# Substitutions in a three-helix minibinder against a bacterial sigma factor

Target, a Sigma-70 family RNA polymerase sigma factor from Paenibacillus (possibly one domain of it): MEEWYFLIRRPFHDLDTTVQKLVYDSYYQFVYRDINLILHDHALVEDVIQNAFIKLISKGPTLCSDNNLPAWIKLVTRNTALDYLKKIKKERILIRKSLIKIRNDEFSEISVTSEVESKWRNEMLHEAITELKISYQILIYLYYLEYKSYKEICQELHITEGALAKRMARARKKLLQIFLDKCGKQ

Starting minibinder, 66 residues: MRRRARRRRRRLRRRLRRKGKDNFDLNIFLDLYDEAVEDGDFSDEARRLMEKLAEQVEKELEEKLR

Modelled complex:
């Protein structure tokens, strides 16, 4: 079976159109689940995957090594998704702060739907995760996004299950503190 | 007891994974709620917010399983 990610290192526009479609479709299937778990919005997932692909085909030919191509592809795509969340949060935080101000006004009624509140909740969570130190972010993604067991994480990070349990508890506590601060609660 | 709630959440997560309907955000929020309840460093107002969010999250998980 050919590994399509080596074709990202070729000048993409020199590839036959059929090969271009195969590479994009393979890439899409490779990253879709990870990005959908971050964004929870199919339209945003489509936009992120397309924008990240443009970055990949632009930078792929300049890579120094073929090692870690799948990891690099996932990293670029995930970072693009997180950048989209930051941009969207900036705009939606301003709107949400206006709605929270109206809701906290003694003369105003709250009109935010549960669907809008759920999206803002998820966006604030993702922003809070990016504010964690890197070691905590890794633990959160390995456990909640990649569904690795504590045993699997311990093997990857070369730590005991007791140490992992303590680090996960600290990571969740810090995440909760940052999340509540963004919600205006402390 | 929280043991029964944790077992129910674990079953929901397994069913969602089998159907390819994972929810990273919802799973984290349920664990953050447990953290807020168990840790005395968080205010009653923060705890009430997390309770409300956890109820929403549980409804969302159940809807995904239908």
């Amino acid at each position: 079976m050919e590994e399509w990610y080596f074709l990202i290192r070729r000048p993409f526009h020199d590839l036959d159109t059929t090969v271009q479609k195969l590479v994009y479709d393979s890439y899409y299937q490779f990253v879709y689940r990870d990005i959908n778990l971050i964004l929870h919005d199919h339209a945003l997932v489509e936009d992120v995957i397309q924008n990240a692909f443009i970055k990949l085909i632009s930078k792929g030919p300049t890579l120094c090594s073929d090692n870690n191509l799948p990891a690099w592809i996932k990293l670029v795509t995930r970072n693009t998704a997180l950048d989209y969340l930051k941009k969207i949060k900036k705009e939606r935080i301003l709107i949400r702060k206006s709605l929270i101000k109206i809701r906290n006004d003694e003369f105003s009624e709250i009109s935010v739907t549960s669907e809008v509140e759920s999206k803002w909740r998820n966006e604030m969570l993702h922003e809070a995760i990016t504010e964690l130190k890197i070691s905590y972010q890794i633990l959160i993604y390995l456990y909640y996004l990649e569904y690795k067991s504590y045993k699997e994480i311990c093997q990857e990070l070369h730590i005991t299950e007791g140490a992992l349990a303590k680090r996960m508890a600290r990571a969740r506590k810090k995440l909760l503190q940052i999340f509540l601060d963004k919600c205006g609660k402390q | 007891m929280r043991r029964r709630a944790r077992r129910r959440r674990r079953r929901l997560r397994r069913r969602l994974r089998r159907k390819g309907k994972d929810n990273f955000d919802l799973n984290i929020f349920l664990d953050l709620y447990d953290e807020a309840v168990e840790d005395g460093d968080f205010s009653d107002e923060a705890r009430r917010l997390m309770e409300k969010l956890a109820e929403q999250v549980e409804k969302e998980l159940e809807e995904k399983l239908r």

The site is mostly helical. One part, from Glu117 to Ile129 of the target, offers Arg121, Asn122, Leu125 and His126. A second, from Ile140 to Leu145, brings Tyr141 and Tyr144, and a third, from Arg172 to Cys183, supplies Lys173, Leu176, Phe179 and Leu180. Tyr147, Lys185 and Gln186 sit in loops at the edge. The surface is therefore greasy in the middle, with positive charge around it.

In the starting model, helix 2 of the binder does much of the work. Its Phe24 sits among His126, Ile129, Ile140, Tyr141, Tyr144 and Leu145 of the target, while Ile28, Phe29 and Leu32 continue the nonpolar face. The loop after it places Asp39 and Asp41 by Lys173 and Phe42 by Leu176 and Leu180. Helix 3 adds Ala46, Leu49, Met50 and Leu53, with Glu60 paired to Arg121.

The structures and the binding outcomes discussed here all come from computation, and nothing was measured. Each variant was built on the baseline, meaning the best design so far, and replaced it only if it ranked better.

## I28F, F42H and L53Y

This variant combined three substitutions, and it was predicted to impair binding severely, so the baseline stayed as it was. In the baseline, helix 2 Ile28 touched Leu125 and Tyr144 of the target, loop Phe42 lay against Lys173, Leu176, Gln177 and Leu180, and helix 3 Leu53 met Arg121 and Phe179. The model could not place the variant reliably, so there are no new contacts to compare. Exchanging Phe42 for the more polar histidine may have cost nonpolar contact, but the three effects can't be separated.

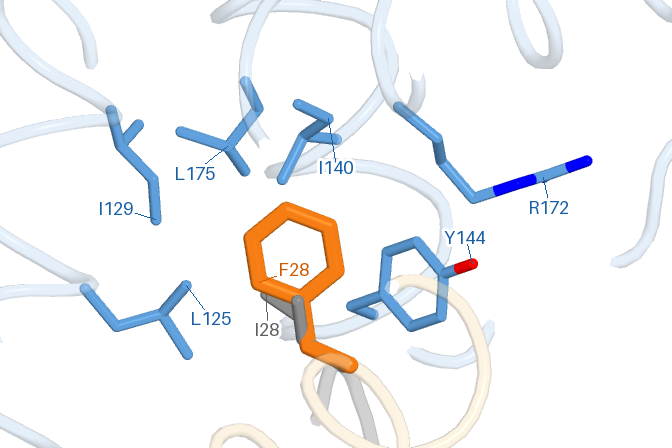
Close-up of I28F, with the old side chain in gray, the new one in orange and the target's Leu125, Ile129, Ile140, Tyr144, Arg172 and Leu175 in blue. Here and below, any dashes link polar atoms that lie close in one sampled model; only those that persist from model to model count as bonds in the text.

## L32Y, E45N and A46I

Much inferior by the score, this triple variant was dropped. Leu32, on helix 2, had rested on Arg172, Leu175 and Leu176 of the target, and Ala46, on helix 3, on Leu180. Glu45 had no lasting target contact. Again the model gave no dependable arrangement. Both Tyr32 and Ile46 are larger than the residues they replaced, so crowding is a plausible cause, though neither was tested alone here.

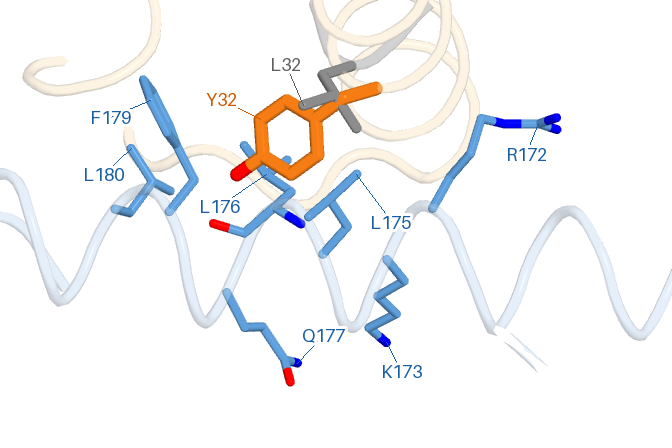
Close-up of L32Y, with the variant laid onto the earlier design's pose and the target's Arg172, Lys173, Leu175, Leu176, Gln177, Phe179 and Leu180 drawn.

## F29Y

The single substitution F29Y was predicted to impair binding, and the baseline was kept. Phe29 sits on helix 2 against Arg121, Leu125 and Phe179 of the target, and Tyr29 kept all three neighbors. The binder as a whole shifted, however, and Asp25 lost its packing against Asn122 while Leu49 lost Cys183. Tyrosine differs from phenylalanine only by a hydroxyl, so the likely problem is a polar group added to a largely nonpolar spot.

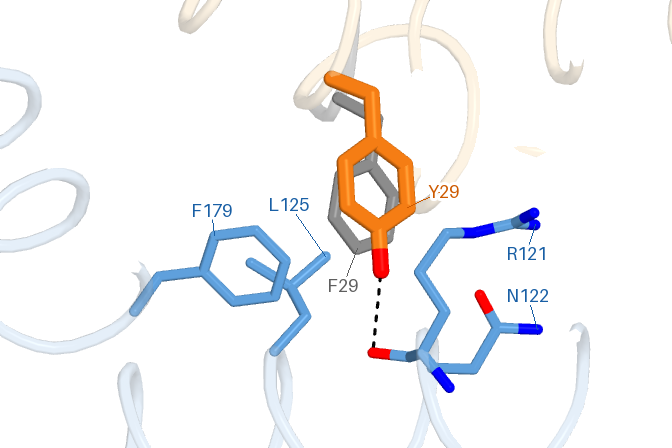
Close-up of F29Y, with the target's Arg121, Asn122, Leu125 and Phe179 drawn.

## S43N

S43N made next to no difference to predicted binding and was not carried forward. Ser43 lies in the loop before helix 3 and had no steady contact with the target; neither did Asn43. One small polar side chain replaced another at the margin of the interface, which fits the flat result.

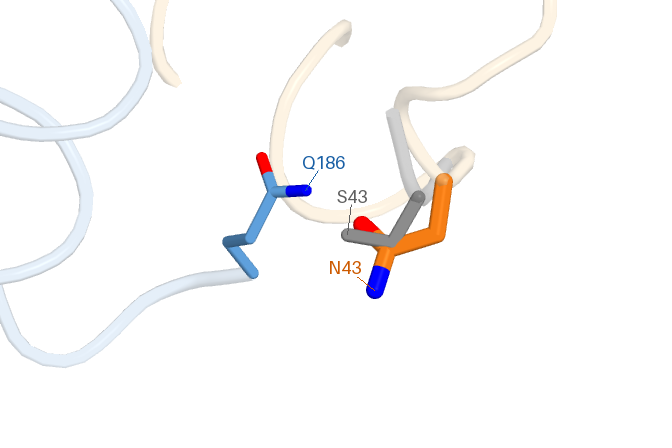
Close-up of S43N, with the target's Gln186 drawn.

## M50W

By the score, M50W was far inferior to the baseline, which remained in place. Helix 3 Met50 had nestled among Leu176, Phe179 and Leu180 of the target, but Trp50 kept only Leu180. The pose moved too, costing Glu35 its contact with Leu176, Phe42 its contact with Lys173 and Ala46 its contact with Leu180. Tryptophan is nonpolar enough for this region, so its bulk is the probable fault.

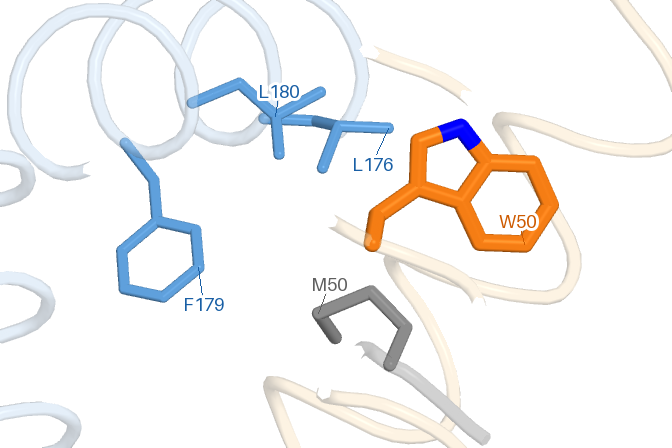
Close-up of M50W, with the target's Leu176, Phe179 and Leu180 drawn.

## F29N

Here position 29 changed again, this time to asparagine, and predicted binding was impaired badly. The baseline kept Phe29 and its contacts with Arg121, Leu125 and Phe179 of the target. No trustworthy placement emerged for the variant. Asparagine is both smaller and more polar than phenylalanine, so it probably could not replace that nonpolar contact. The smaller change to tyrosine had been less damaging.

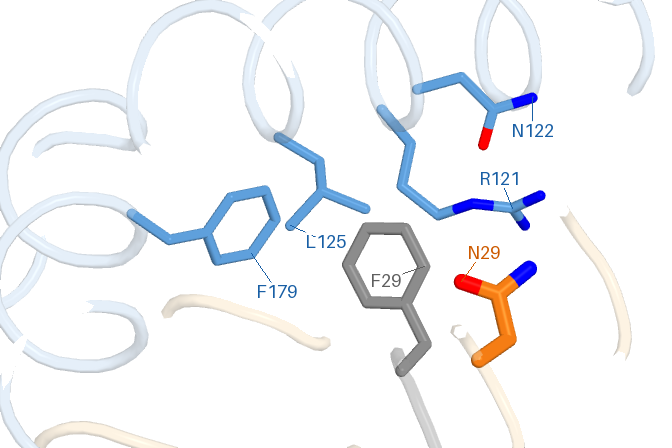
Close-up of F29N, with the variant laid onto the earlier design's pose and the target's Arg121, Asn122, Leu125 and Phe179 drawn.

## D22E, L32Q and D39E

Taken together, these three substitutions were predicted to impair binding by a wide margin, and none was retained. Asp22, in the first loop, had touched Tyr147 of the target; Leu32 had covered Arg172, Leu175 and Leu176; Asp39 had formed a salt bridge with Lys173. The variant's pose was too uncertain to read. D22E and D39E preserve charge, whereas L32Q puts a polar group on a nonpolar contact, which makes it the likelier culprit, but that remains unproven.

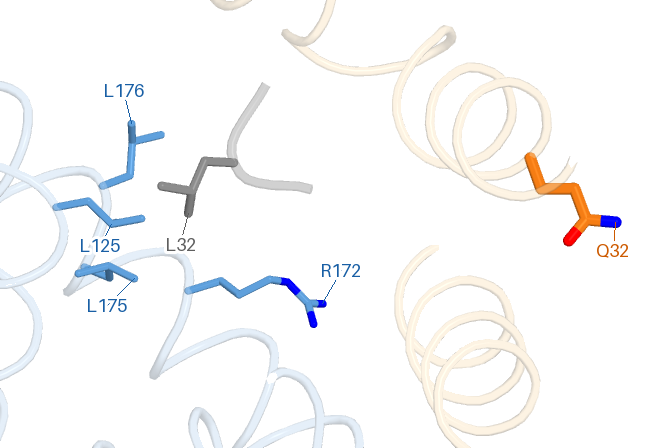
Close-up of L32Q, with the variant laid onto the earlier design's pose and the target's Leu125, Arg172, Leu175 and Leu176 drawn.

## D39L

Substituting leucine for Asp39 gave a variant inferior by the score, leaving the baseline unchanged. Asp39 sits in the loop after helix 2, where it paired with Lys173 of the target. Leu39 still leaned on that lysine but could not form the salt bridge. Glu35 also lost Lys173 and Leu176, and Phe42 lost Lys173. The missing negative charge opposite a lysine is the simplest explanation.

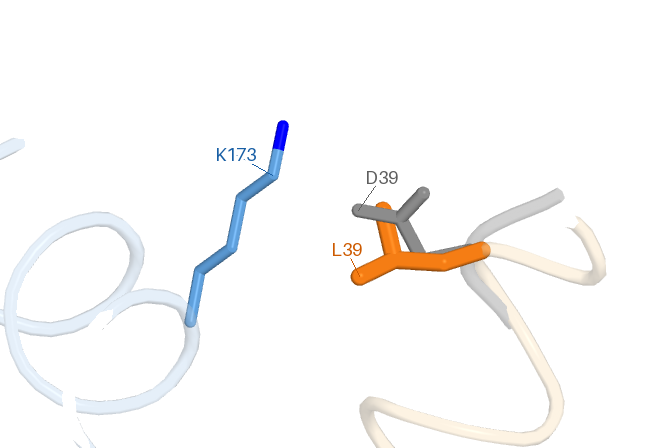
Close-up of D39L, with the target's Lys173 drawn.

## L53F

L53F was predicted to improve binding, and it became the new baseline. On helix 3, Leu53 had packed against Arg121 and Phe179 of the target, and Phe53 held the same two partners. Nearby, Lys52 of the binder gained a salt bridge with Glu117. The larger aromatic ring probably offers more contact surface to Phe179 and Arg121.

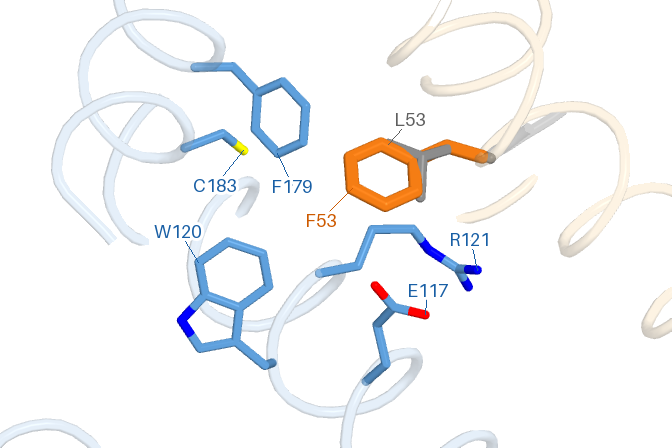
Close-up of L53F, with the target's Glu117, Trp120, Arg121, Phe179 and Cys183 drawn.

## F53N

With Phe53 now in the baseline, F53N was far inferior by the score and was set aside. Asn53 stayed near Arg121 of the target but lost Phe179. Two binder neighbors also let go of Glu117: Lys52 lost its salt bridge and Gln56 its hydrogen bond. A short polar side chain presumably makes a poor partner for Phe179.

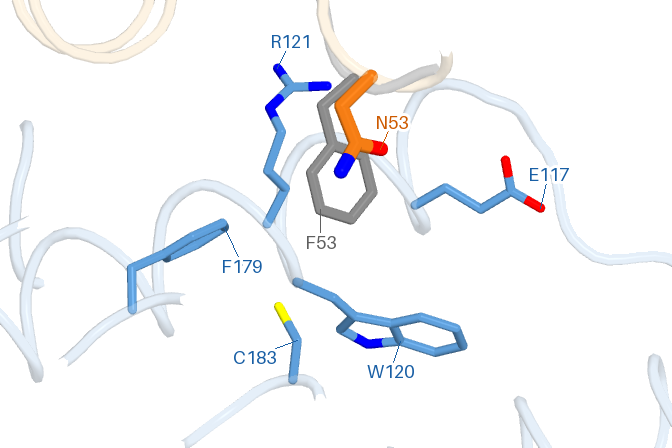
Close-up of F53N, with the target's Glu117, Trp120, Arg121, Phe179 and Cys183 drawn.

## V57I

For V57I, predicted binding was essentially unchanged, so Val57 stayed. This helix 3 residue only grazed Arg121 of the target, and the larger Ile57 made firmer contact with it. That extra nonpolar contact with a charged residue seems to have been worth little.

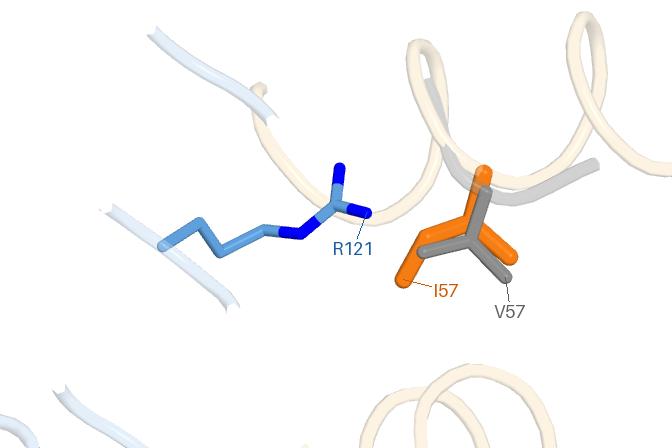
Close-up of V57I, with the target's Arg121 drawn.

## L26F, A36D and A46L

This triple variant was predicted to impair binding heavily, and the baseline was retained. Leu26 and Ala36, both on helix 2, had made only marginal contact with Arg121 and Leu176 of the target, while helix 3 Ala46 packed on Leu180. The model again failed to commit to a pose. Leu46 is bulkier than alanine, so crowding near Leu180 is possible, but the other two substitutions could equally be responsible.

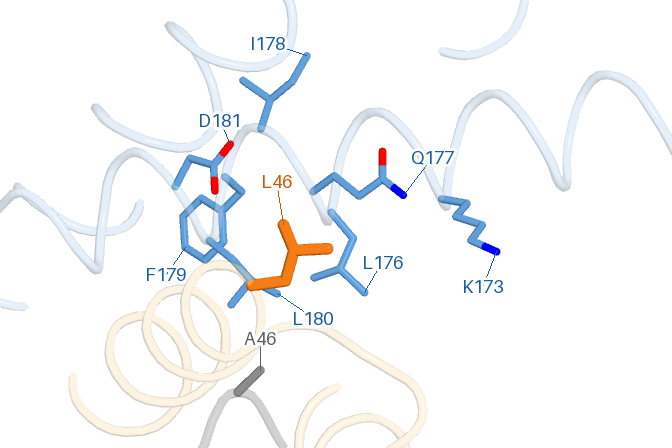
Close-up of A46L, with the variant laid onto the earlier design's pose and the target's Lys173, Leu176, Gln177, Ile178, Phe179, Leu180 and Asp181 drawn.

## D25E, I28V and E35V

All three substitutions lie on helix 2, and together they were predicted to improve binding, giving a new baseline. Asp25 had contacted only His126 of the target; Glu25 kept that hydrogen bond and also reached Asn122 and Leu125, as its longer side chain might allow. Val28 held on to Leu125 and Tyr144. Val35 gave up Glu35's salt bridge with Arg172 but still packed on Arg172, Lys173 and Leu176. Elsewhere, Asp31 gained a salt bridge with Arg172, Asp22 met Tyr147 and Asn27 met Tyr144. Which substitution mattered most is unknown.

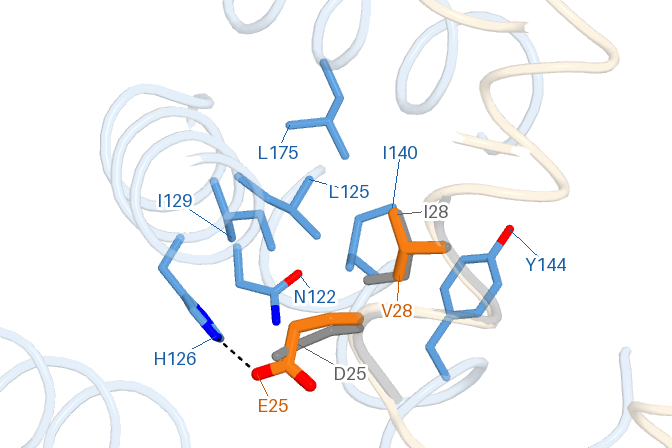
Close-up of D25E and I28V, with the target's Asn122, Leu125, His126, Ile129, Ile140, Tyr144 and Leu175 drawn.

## V28I, K52R and Q56M

Predicted binding barely moved with this combination, and the baseline held. Ile28 touched the same Leu125 and Tyr144 of the target as Val28, and Arg52 preserved the salt bridge that Lys52 made with Glu117. Met56 exchanged Gln56's hydrogen bonds to Glu117 and Arg121 for packing on Glu117 and Ser118. The first two substitutions are conservative, in keeping with the small net effect.

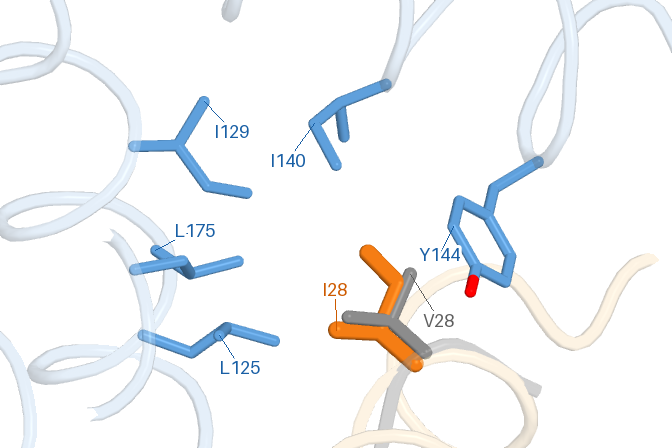
Close-up of V28I, with the target's Leu125, Ile129, Ile140, Tyr144 and Leu175 drawn.

## A36R

A36R was far inferior by the score, so Ala36 remained. From helix 2, this alanine had just brushed Leu176 of the target, and Arg36 came no closer than a glancing contact with Lys173. Asp31 gained packing on Arg172 and Phe53 on Cys183, but Asp39 lost its salt bridge with Lys173 and Asn27 lost Tyr144. Placing a positive charge near a lysine is probably unfavorable.

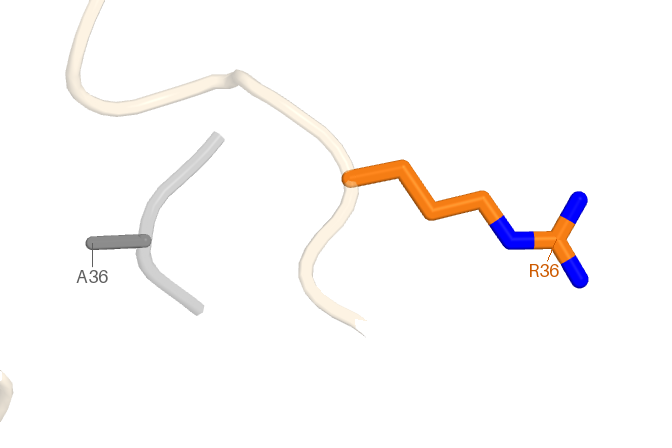
Close-up of A36R, with the old binder laid onto the new pose and no target residue close enough to be drawn.

## Q56M

Tested alone, Q56M also left predicted binding about level, and Gln56 was kept. This helix 3 residue had hydrogen bonds to Glu117 and Arg121 of the target; Met56 packed on Glu117 and Ser118 instead. Asp22 lost its contact with Tyr147. Polar and nonpolar contacts appear to be roughly interchangeable here.

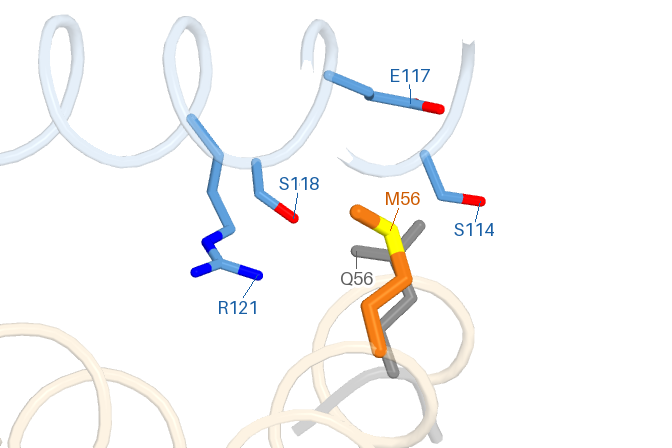
Close-up of Q56M, with the target's Ser114, Glu117, Ser118 and Arg121 drawn.

## L61M

The L61M variant was superior by the score and replaced the baseline. Residue 61, near the end of helix 3, had no steady contact with the target as leucine and has none as methionine. The contacts therefore don't explain the gain.

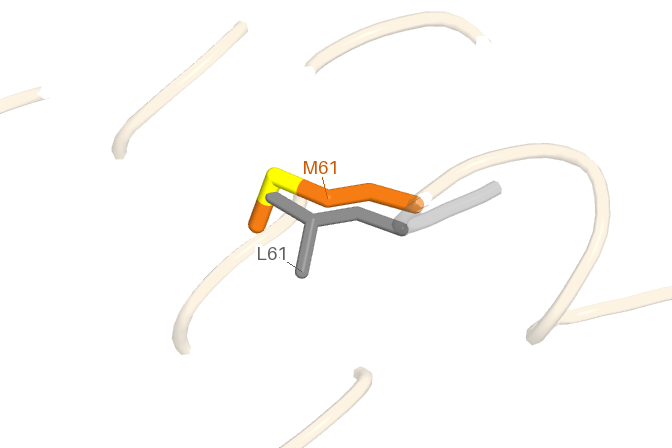
Close-up of L61M, with no target residue close enough to be drawn.

## E45G

E45G was predicted to bind about as well as the baseline, and it was not adopted. Glu45, on helix 3, had formed a salt bridge with Lys185 of the target, and Gly45 had no steady contact at all. Lys185 lies in a loop at the rim, and this charge pair seems to have counted for little.

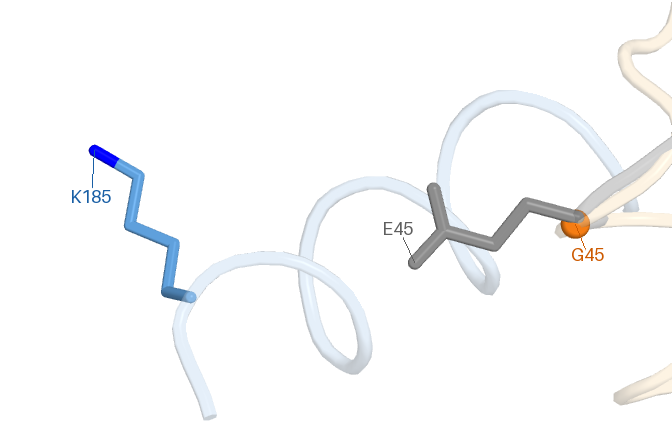
Close-up of E45G, with the target's Lys185 drawn.

## The final design

The best design is the L61M variant, which carries L53F, D25E, I28V, E35V and L61M. It ranked far better than the starting design, and its modelled interface is confident.

Final design: MRRRARRRRRRLRRRLRRKGKDNFELNVFLDLYDVAVEDGDFSDEARRLMEKFAEQVEKEMEEKLR

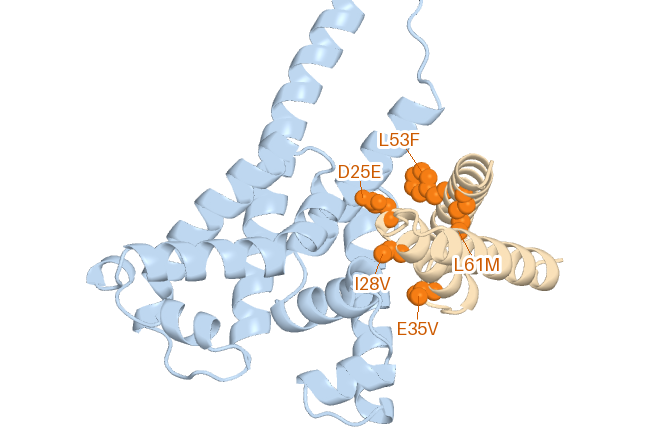
The whole final complex, with the target in pale blue, the binder in pale orange and the side chains that differ from the start as orange spheres.

## What this target wants from a binder

The predictions favor a nonpolar core built from helices 2 and 3. The clearest evidence is at position 29, where phenylalanine against Arg121, Leu125 and Phe179 of the target outranked both tyrosine and asparagine, and at position 53, where phenylalanine outranked leucine and, by far more, asparagine. Position 50 favors methionine over tryptophan. Phe24 has the broadest set of nonpolar contacts in the model, but it was never varied.

Position 28 appears to accept valine or isoleucine, though both were compared only alongside other substitutions. Leu32, Phe42 and Ala46 look worth keeping, with less certainty, because every change there came in a failed combination.

Around that core, the predictions favor negative charge facing the target's lysines and arginines, but not equally everywhere. Asp39 opposite Lys173 mattered when tested alone, whereas Glu45 opposite Lys185 seemed dispensable. Glu25, near His126, arrived in a successful trio and can't be credited by itself.

What to avoid, on this evidence, is a polar side chain at 29 or 53, tryptophan at 50 and arginine at 36. Positions 43, 56 and 57 tolerated the single changes tried, so they offer some freedom. The benefit of Met61 is a reminder that a residue without target contacts can still shift a prediction for reasons the interface doesn't show.